# A nanobody against the antitoxin HigA

The target was the bacterial antitoxin HigA: MDDLDKYHEEQMAKDPEYAAAYRALQPEYDIIDALITARAEGNLTQRELAERCGMRQSALARIESGNANPTLKTLKQLAEGMGKELRISFV

The starting nanobody, numbered sequentially along its chain, was: EVQLVESGGGLVQAGGSLRLSCAASGSIFGIFVMGWYRQAPGKQRVVVASILNSGSTNYSNSVKGRFTISRDNAKNTVYLQMNSLKPEDTAVYYCWLLKANGADYWGQGTQVTVSS

Predicted starting complex, target first:
């Protein structure tokens, strides 16, 4: 564990291609973290949110565990089910 | 949850070759790098090779030119072709991966023994 963290830090500092590959996945992971956080803030279980959105609980679980990449349409449905607005920016 | 299953270790004479395989299953979204490290008896673990999801590779100096890492993205499987093996390559070899969220995973290891 610690050895891989050290390796990661070294490669981020030394290898631009490694750093670019890491950064290319950050938006997808940020979306998943934001989803989990918003659901938890609303005191919703995966089952409850999935029911509101008309999707299977297993589909939501795959999204939140990183086993599926949600579409923009799916993100809109999830935001509506949580009573949230979806806002996206390019920085 | 990611599970990593290594195979291909064994006993081989110096100068010989082995090919290690490692299949990843479970939560495979967000994997950006997979690799191998090894630990010889009484030594610290050392990363020997890594491969990015793009296919770009990196090797430790001790294995450059002798080992080749590759991956099959469709199968989420990484391979380590080990040629020109030396007794110094004797170790337990572990497959590992890193996800972009900082999570790391590794397998239970496979023994490689190179006899002189």
């Amino acid at each position: 564990m610690d050895d891989l963290d050290k390796y990661h830090e070294e490669q981020m500092a030394k290898d631009p291609e490694y750093a670019a590959a890491y950064r290319a996945l950050q938006p997808e992971y940020d979306i998943i973290d934001a989803l989990i956080t918003a659901r938890a803030e609303g005191n919703l279980t995966q089952r409850e949110l999935a029911e509101r959105c008309g999707m299977r609980q297993s589909a939501l679980a795959r999204i939140e565990s990183g086993n599926a990449n949600p579409t923009l349409k799916t993100l809109k449905q999830l935001a509506e089910g949580m009573g949230k607005e979806l806002r996206i920016s390019f920085v | 949850e990611v599970q990593l299953v290594e195979s291909g270790g064994g006993l081989v004479q110096a100068g010989g070759s082995l090919r290690l395989s490692c299949a990843a299953s479970g939560s495979i979204f967000g994997i950006f790098v997979m690799g191998w490290y090894r630990q010889a008896p009484g030594k610290q673990r050392v990363v020997v090779a890594s491969i990015l999801n793009s296919g770009s590779t990196n090797y430790s100096n001790s294995v450059k030119g002798r080992f080749t890492i590759s991956r099959d993205n469709a199968k989420n499987t990484v391979y380590l072709q080990m040629n020109s093996l030396k007794p110094e390559d004797t170790a337990v070899y572990y497959c590992w991966l890193l996800k972009a969220n900082g999570a790391d995973y590794w397998g239970q290891g496979t023994q490689v023994t190179v006899s002189s």

All structures and effects described here are predictions from a structural model, unverified by measurement.

## The CDR1 and CDR2 loops

The first design carried asparagine in place of binder Phe29 and valine in place of Asn101; it was predicted to bind less readily than the starting nanobody, which remained the working design. Phe29, in CDR1, had rested against target Tyr29, Ile32 and Gly66, and Asn101, in CDR3, against target Tyr29. No reliable pose emerged, and neither replacement could be blamed alone.

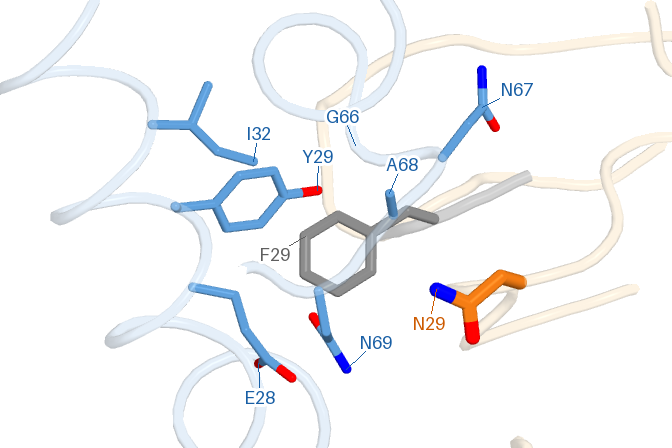
Asparagine (orange) in place of binder Phe29 (gray), with target residues including Tyr29, Ile32 and Gly66 in blue. Only one of the repeated predictions is pictured each time, with dashes for its possible hydrogen bonds; the description keeps to bonds found in a majority of the models.

With phenylalanine in place of Leu52 in CDR2, the target was predicted to be engaged worse than by the working design. The leucine had lain against target Tyr18. The variant could not be placed with confidence, perhaps because a rigid ring needed more room.

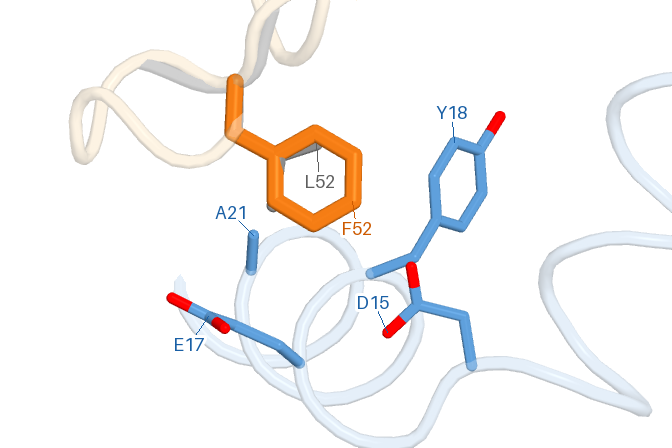
Phenylalanine in place of Leu52, laid onto the earlier pose near target Glu17, Tyr18 and Ala21.

Methionine in place of Gly26 in CDR1 brought a computed loss in complex formation. The glycine had made no lasting contact and the variant's pose was uncertain, so contacts offered no explanation. The loop may have needed glycine's backbone freedom.

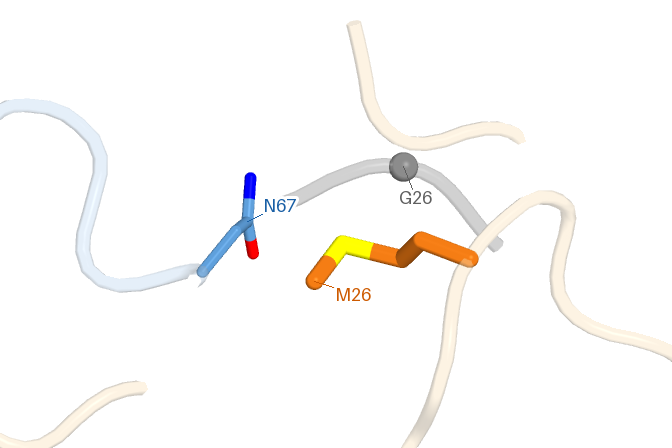
Methionine in place of Gly26, with target Asn67.

## The surface facing target Tyr7 and Tyr18

The next design took methionine in place of Ser50 in CDR2; it was expected to bind about as before. Serine had touched target Tyr7 and hydrogen-bonded to it. Methionine gave up that bond but reached Tyr18 as well, apparently an even trade, and serine was kept.

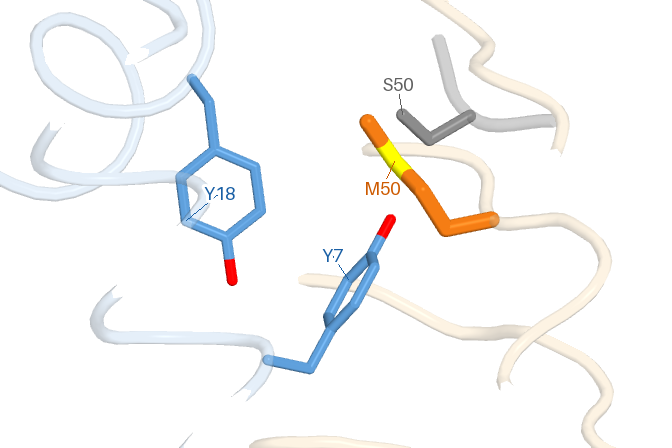
Methionine in place of Ser50, with target Tyr7 and Tyr18.

With methionine in place of Ile28 and tryptophan in place of Phe32, both in CDR1, modelled engagement roughly equalled that of the working design. Position 28 made no stable contact either way. Phe32 had nestled against target Tyr18, Ala21 and Tyr22, and tryptophan extended this to His8 and Leu25. The pair showed no net benefit and was set aside.

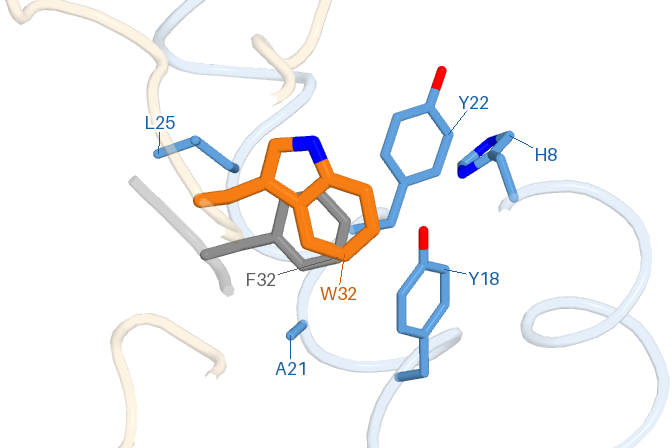
Tryptophan in place of Phe32, with target His8, Tyr18, Ala21, Tyr22 and Leu25.

Glutamate in place of Val33 in CDR1 made little difference to predicted complex formation. Valine had only grazed target Tyr18, whereas glutamate lay against Tyr7 and Tyr18 and hydrogen-bonded to both. Binder Ser50, however, lost its packing against Tyr7. That loss and the cost of stripping water from a carboxylate may have cancelled the new bonds, and valine stayed.

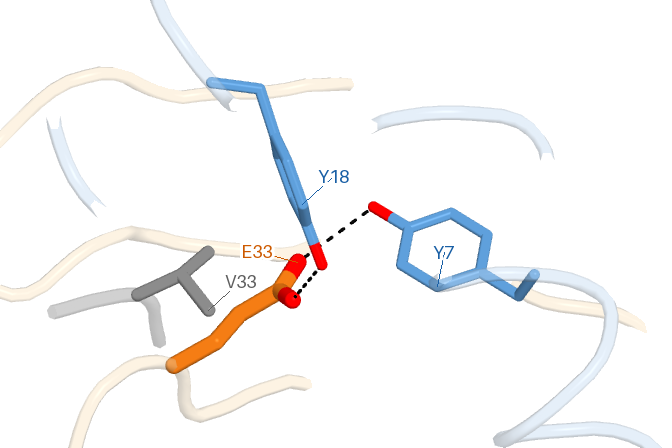
Glutamate in place of Val33, with target Tyr7 and Tyr18.

Another design bore tryptophan in place of Ser50; the binder was now predicted to bind less readily. No dependable pose replaced the one in which serine bonded to target Tyr7. Since flexible methionine had been tolerated, the bulk and rigidity of the indole were the likelier problem.

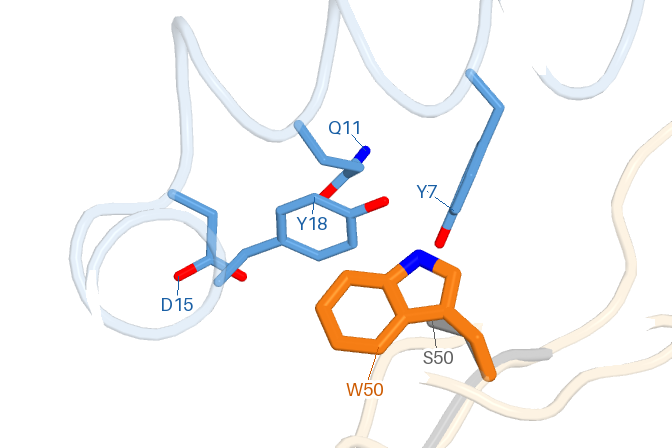
Tryptophan in place of Ser50, laid onto the earlier pose near target Tyr7, Gln11 and Tyr18.

## Around target Tyr29

With arginine in place of Lys99 in CDR3, the target was predicted to be engaged better than by the working design. Lysine had merely brushed target Tyr22, while arginine settled against target Tyr29. The charge was unchanged, so the benefit plausibly came from the flat guanidinium group, which suits aromatic rings. This became the working design.

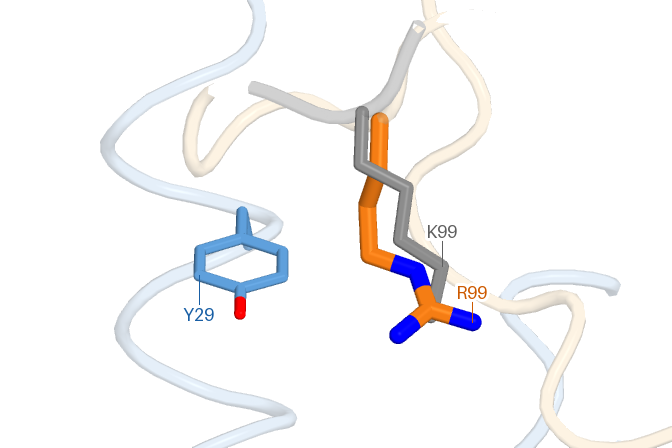
Arginine in place of Lys99 beside target Tyr29, with the old binder laid onto the new pose.

Valine in place of Gly30 in CDR1, together with methionine in place of Asn53 in CDR2, produced a computed loss in complex formation. Glycine had skimmed target Leu25 and Tyr29; valine pressed against Tyr29 and Ile32. Position 53 exchanged faint contact with target Ala21 and Leu25 for faint contact with Gly66 and Asn67. Meanwhile binder Phe29 lost target Ser65, Arg99 lost target Tyr29, and Ala100 lost target Leu25. The pair seemed to have unsettled its neighbours and was dropped.

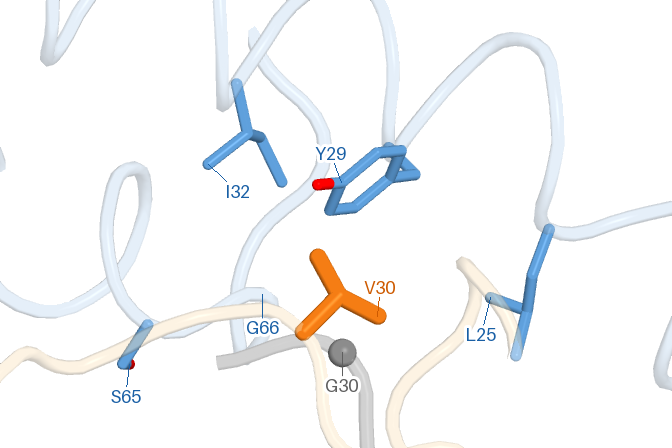
Valine in place of Gly30, with target Leu25, Tyr29 and Ile32.

A further design combined valine in place of Leu52 with arginine in place of Asn101; it was expected to bind less readily. Valine kept target Tyr18 and added Ala21. Arginine still touched target Tyr29, but exchanged asparagine's hydrogen bond to it for one to Gln26, and formed salt bridges with Asp30 and Asp33. Elsewhere, binder Phe29 traded target Ile36 for Gly66, while binder Val33 and Ser56 gained target Tyr18 and Glu17, respectively. These richer contacts did not explain the setback, and neither replacement was kept.

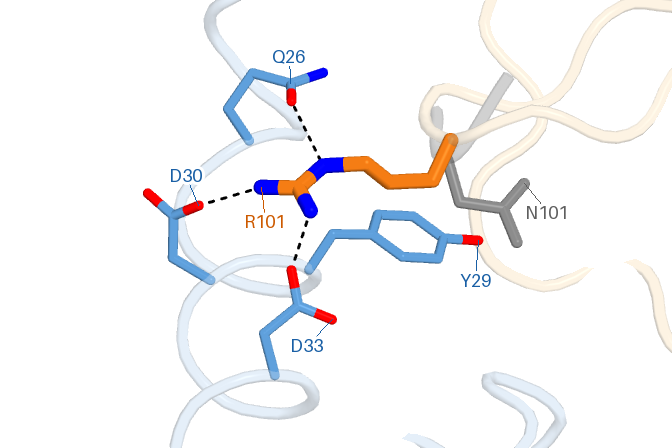
Arginine in place of Asn101 near target Gln26, Tyr29, Asp30 and Asp33, with the old binder laid onto the new pose.

With serine in place of Asn101, modelled engagement was far worse than in the working design. The shorter side chain still touched target Tyr29 but no longer hydrogen-bonded to it, and binder Arg99 lost its contact with that tyrosine too. Asparagine's amide thus appeared to help organize this part of CDR3.

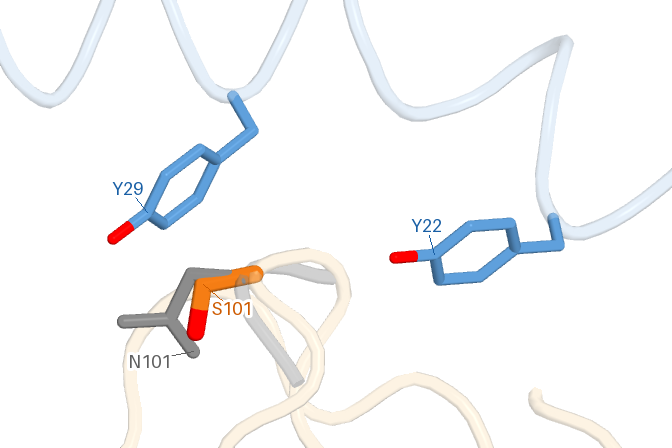
Serine in place of Asn101, with target Tyr22 and Tyr29.

## The target's N-terminal helix and the aromatic residues of CDR1

Isoleucine in place of Asp104 in CDR3 gave a predicted gain in complex formation. The aspartate had touched target Leu4 while holding its negative charge close to target Asp5. Isoleucine lay against both, probably relieving the repulsion and giving the leucine a nonpolar partner. It joined Arg99 in the working design.

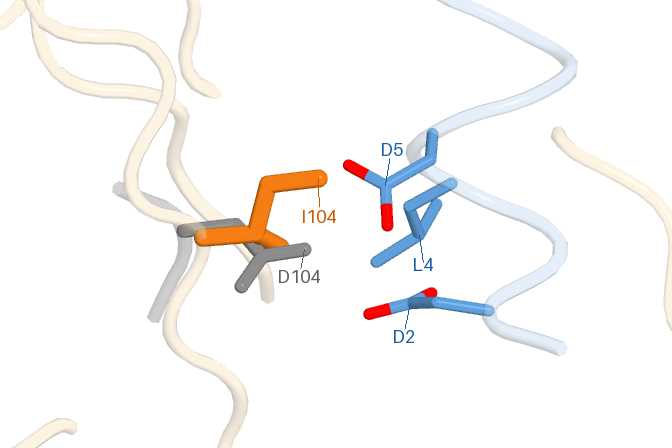
Isoleucine in place of Asp104, with target Asp2, Leu4 and Asp5.

The next design had tyrosine in place of Phe32; it was predicted to bind far less readily. In the working design, phenylalanine sat among target Tyr18, Ala21, Tyr22 and Leu25. The variant found no convincing pose, suggesting that this largely nonpolar site lacked space or a partner for a hydroxyl.

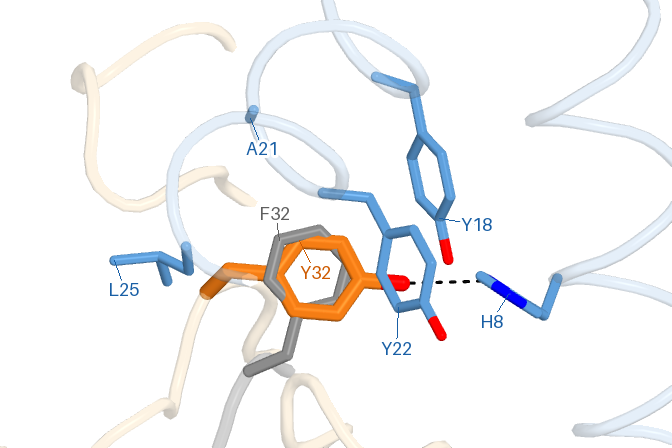
Tyrosine in place of Phe32, with target His8, Tyr18, Ala21, Tyr22 and Leu25.

With tyrosine in place of binder Phe29 and aspartate in place of Ser54 in CDR2, computed engagement surpassed that of the working design. The tyrosine preserved the ring's contacts with target Tyr29, Ile32, Asp33 and Ile36 and added a hydrogen bond to Asp33. Position 54 went from no lasting contact to a glancing one with target Ala21. The new bond was a plausible cause, but the replacements were never separated, and both were carried forward.

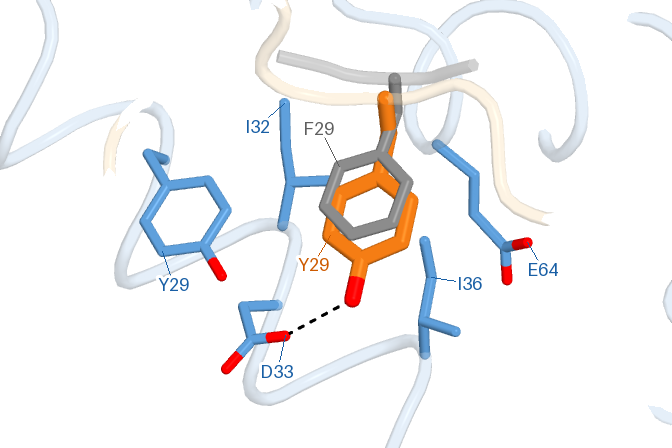
Tyrosine in place of binder Phe29, with target Tyr29, Ile32, Asp33 and Ile36.

Methionine in place of Phe32 caused a large predicted loss in complex formation. It reached the same target residues as phenylalanine, and binder Val33 gained contact with target Tyr18, so no missing partner explained the result. A flexible chain may have filled the site less well than a flat ring.

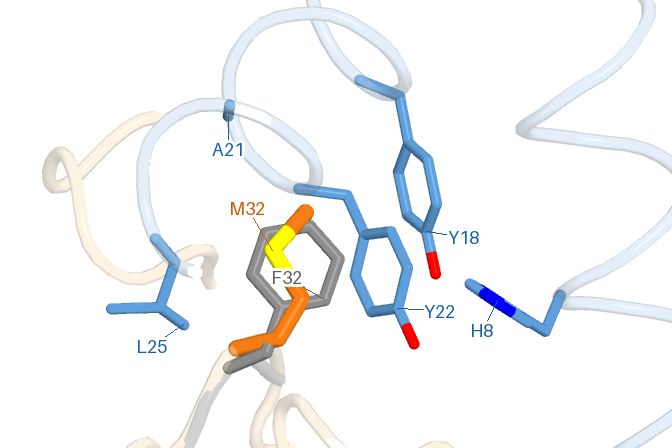
Methionine in place of Phe32, with target His8, Tyr18, Ala21, Tyr22 and Leu25.

## CDR3 and the adjoining CDR1 site

Another design carried methionine in place of Ile104; it was expected to bind much as before. Methionine kept the contact with target Leu4 but not that with Asp5, suggesting that being uncharged and nonpolar mattered more than exact shape. Isoleucine was retained.

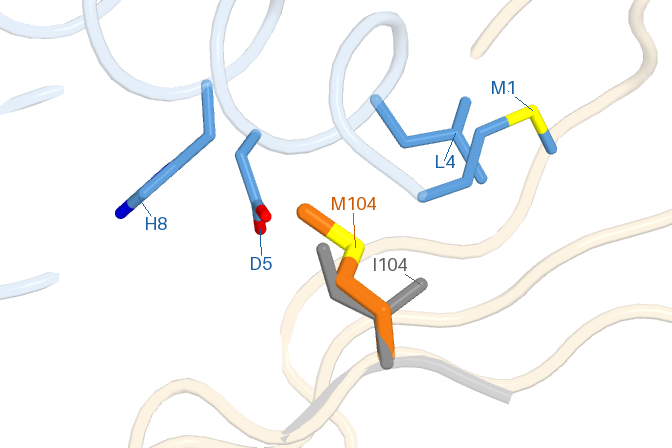
Methionine in place of Ile104, with target Met1, Leu4, Asp5 and His8.

With proline in place of Ala100, the target was predicted to be engaged far worse than by the working design. Both residues made backbone hydrogen bonds to target Tyr22 and Gln26 and lay against Leu25 and Tyr29. Contacts therefore did not explain the drop, though proline's ring may have strained the loop.

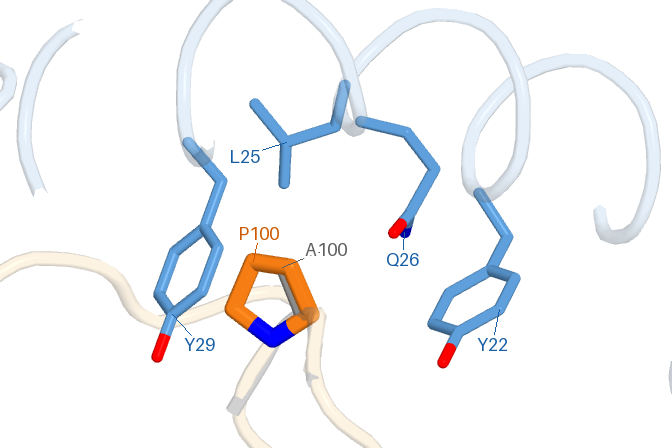
Proline in place of Ala100, with target Tyr22, Leu25, Gln26 and Tyr29.

Tryptophan in place of Phe32, this time alone, led to a large computed loss in complex formation. It kept phenylalanine's partners, and binder Val33 gained target Tyr18, leaving no evident cause in the contacts. The earlier neutral result had included Met28 and preceded the changes at positions 29, 54, 99 and 104, so tolerance of the larger ring apparently depended on its surroundings.

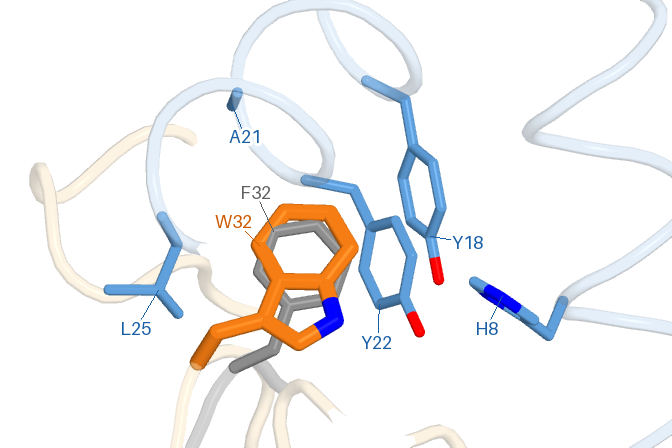
Tryptophan in place of Phe32, with target His8, Tyr18, Ala21, Tyr22 and Leu25.

## What HigA asks of a binder

The best design carried Tyr29, Asp54, Arg99 and Ile104. Its interface was modelled with confidence, and it was predicted to bind far better than the starting nanobody.

Its sequence was: EVQLVESGGGLVQAGGSLRLSCAASGSIYGIFVMGWYRQAPGKQRVVVASILNDGSTNYSNSVKGRFTISRDNAKNTVYLQMNSLKPEDTAVYYCWLLRANGAIYWGQGTQVTVSS

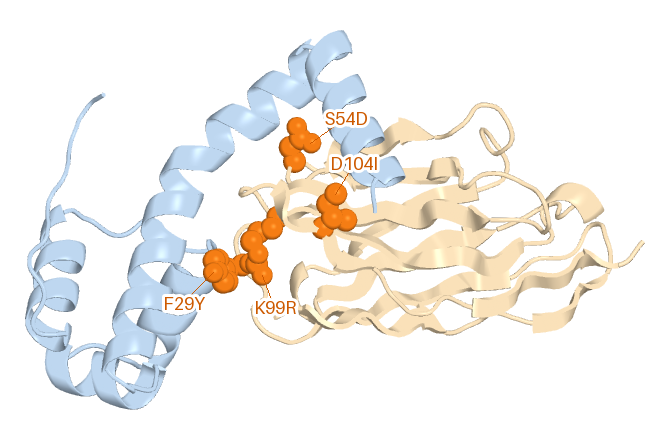
The final complex, with the target pale blue, the binder pale orange and the side chains that differ from the start as orange spheres.

At the target's N-terminal end, the predictions favored an uncharged, nonpolar residue at binder position 104, against target Leu4. Binder Tyr37, Val47, Trp96, Leu98 and Trp106 covered the patch formed by target Met1, Leu4, Tyr7 and His8, and binder Arg45 paired with target Asp3, although none of these was varied.

Around target Tyr18, the predictions favored phenylalanine at binder position 32, leucine at 52, and serine or flexible methionine at 50. Around target Tyr29, they favored arginine at 99, alanine with its backbone hydrogen bonds at 100, and asparagine at 101. Tyrosine at binder position 29, bonded to target Asp33, was favored in company with Asp54.

The predictions argued against a negative charge beside target Asp5, large rings at binder positions 50 and 52, proline at 100, and replacing Gly26, Phe32 or Asn101. Extra contacts alone were a poor guide: the favored designs refined individual side chains while leaving the central fit in place.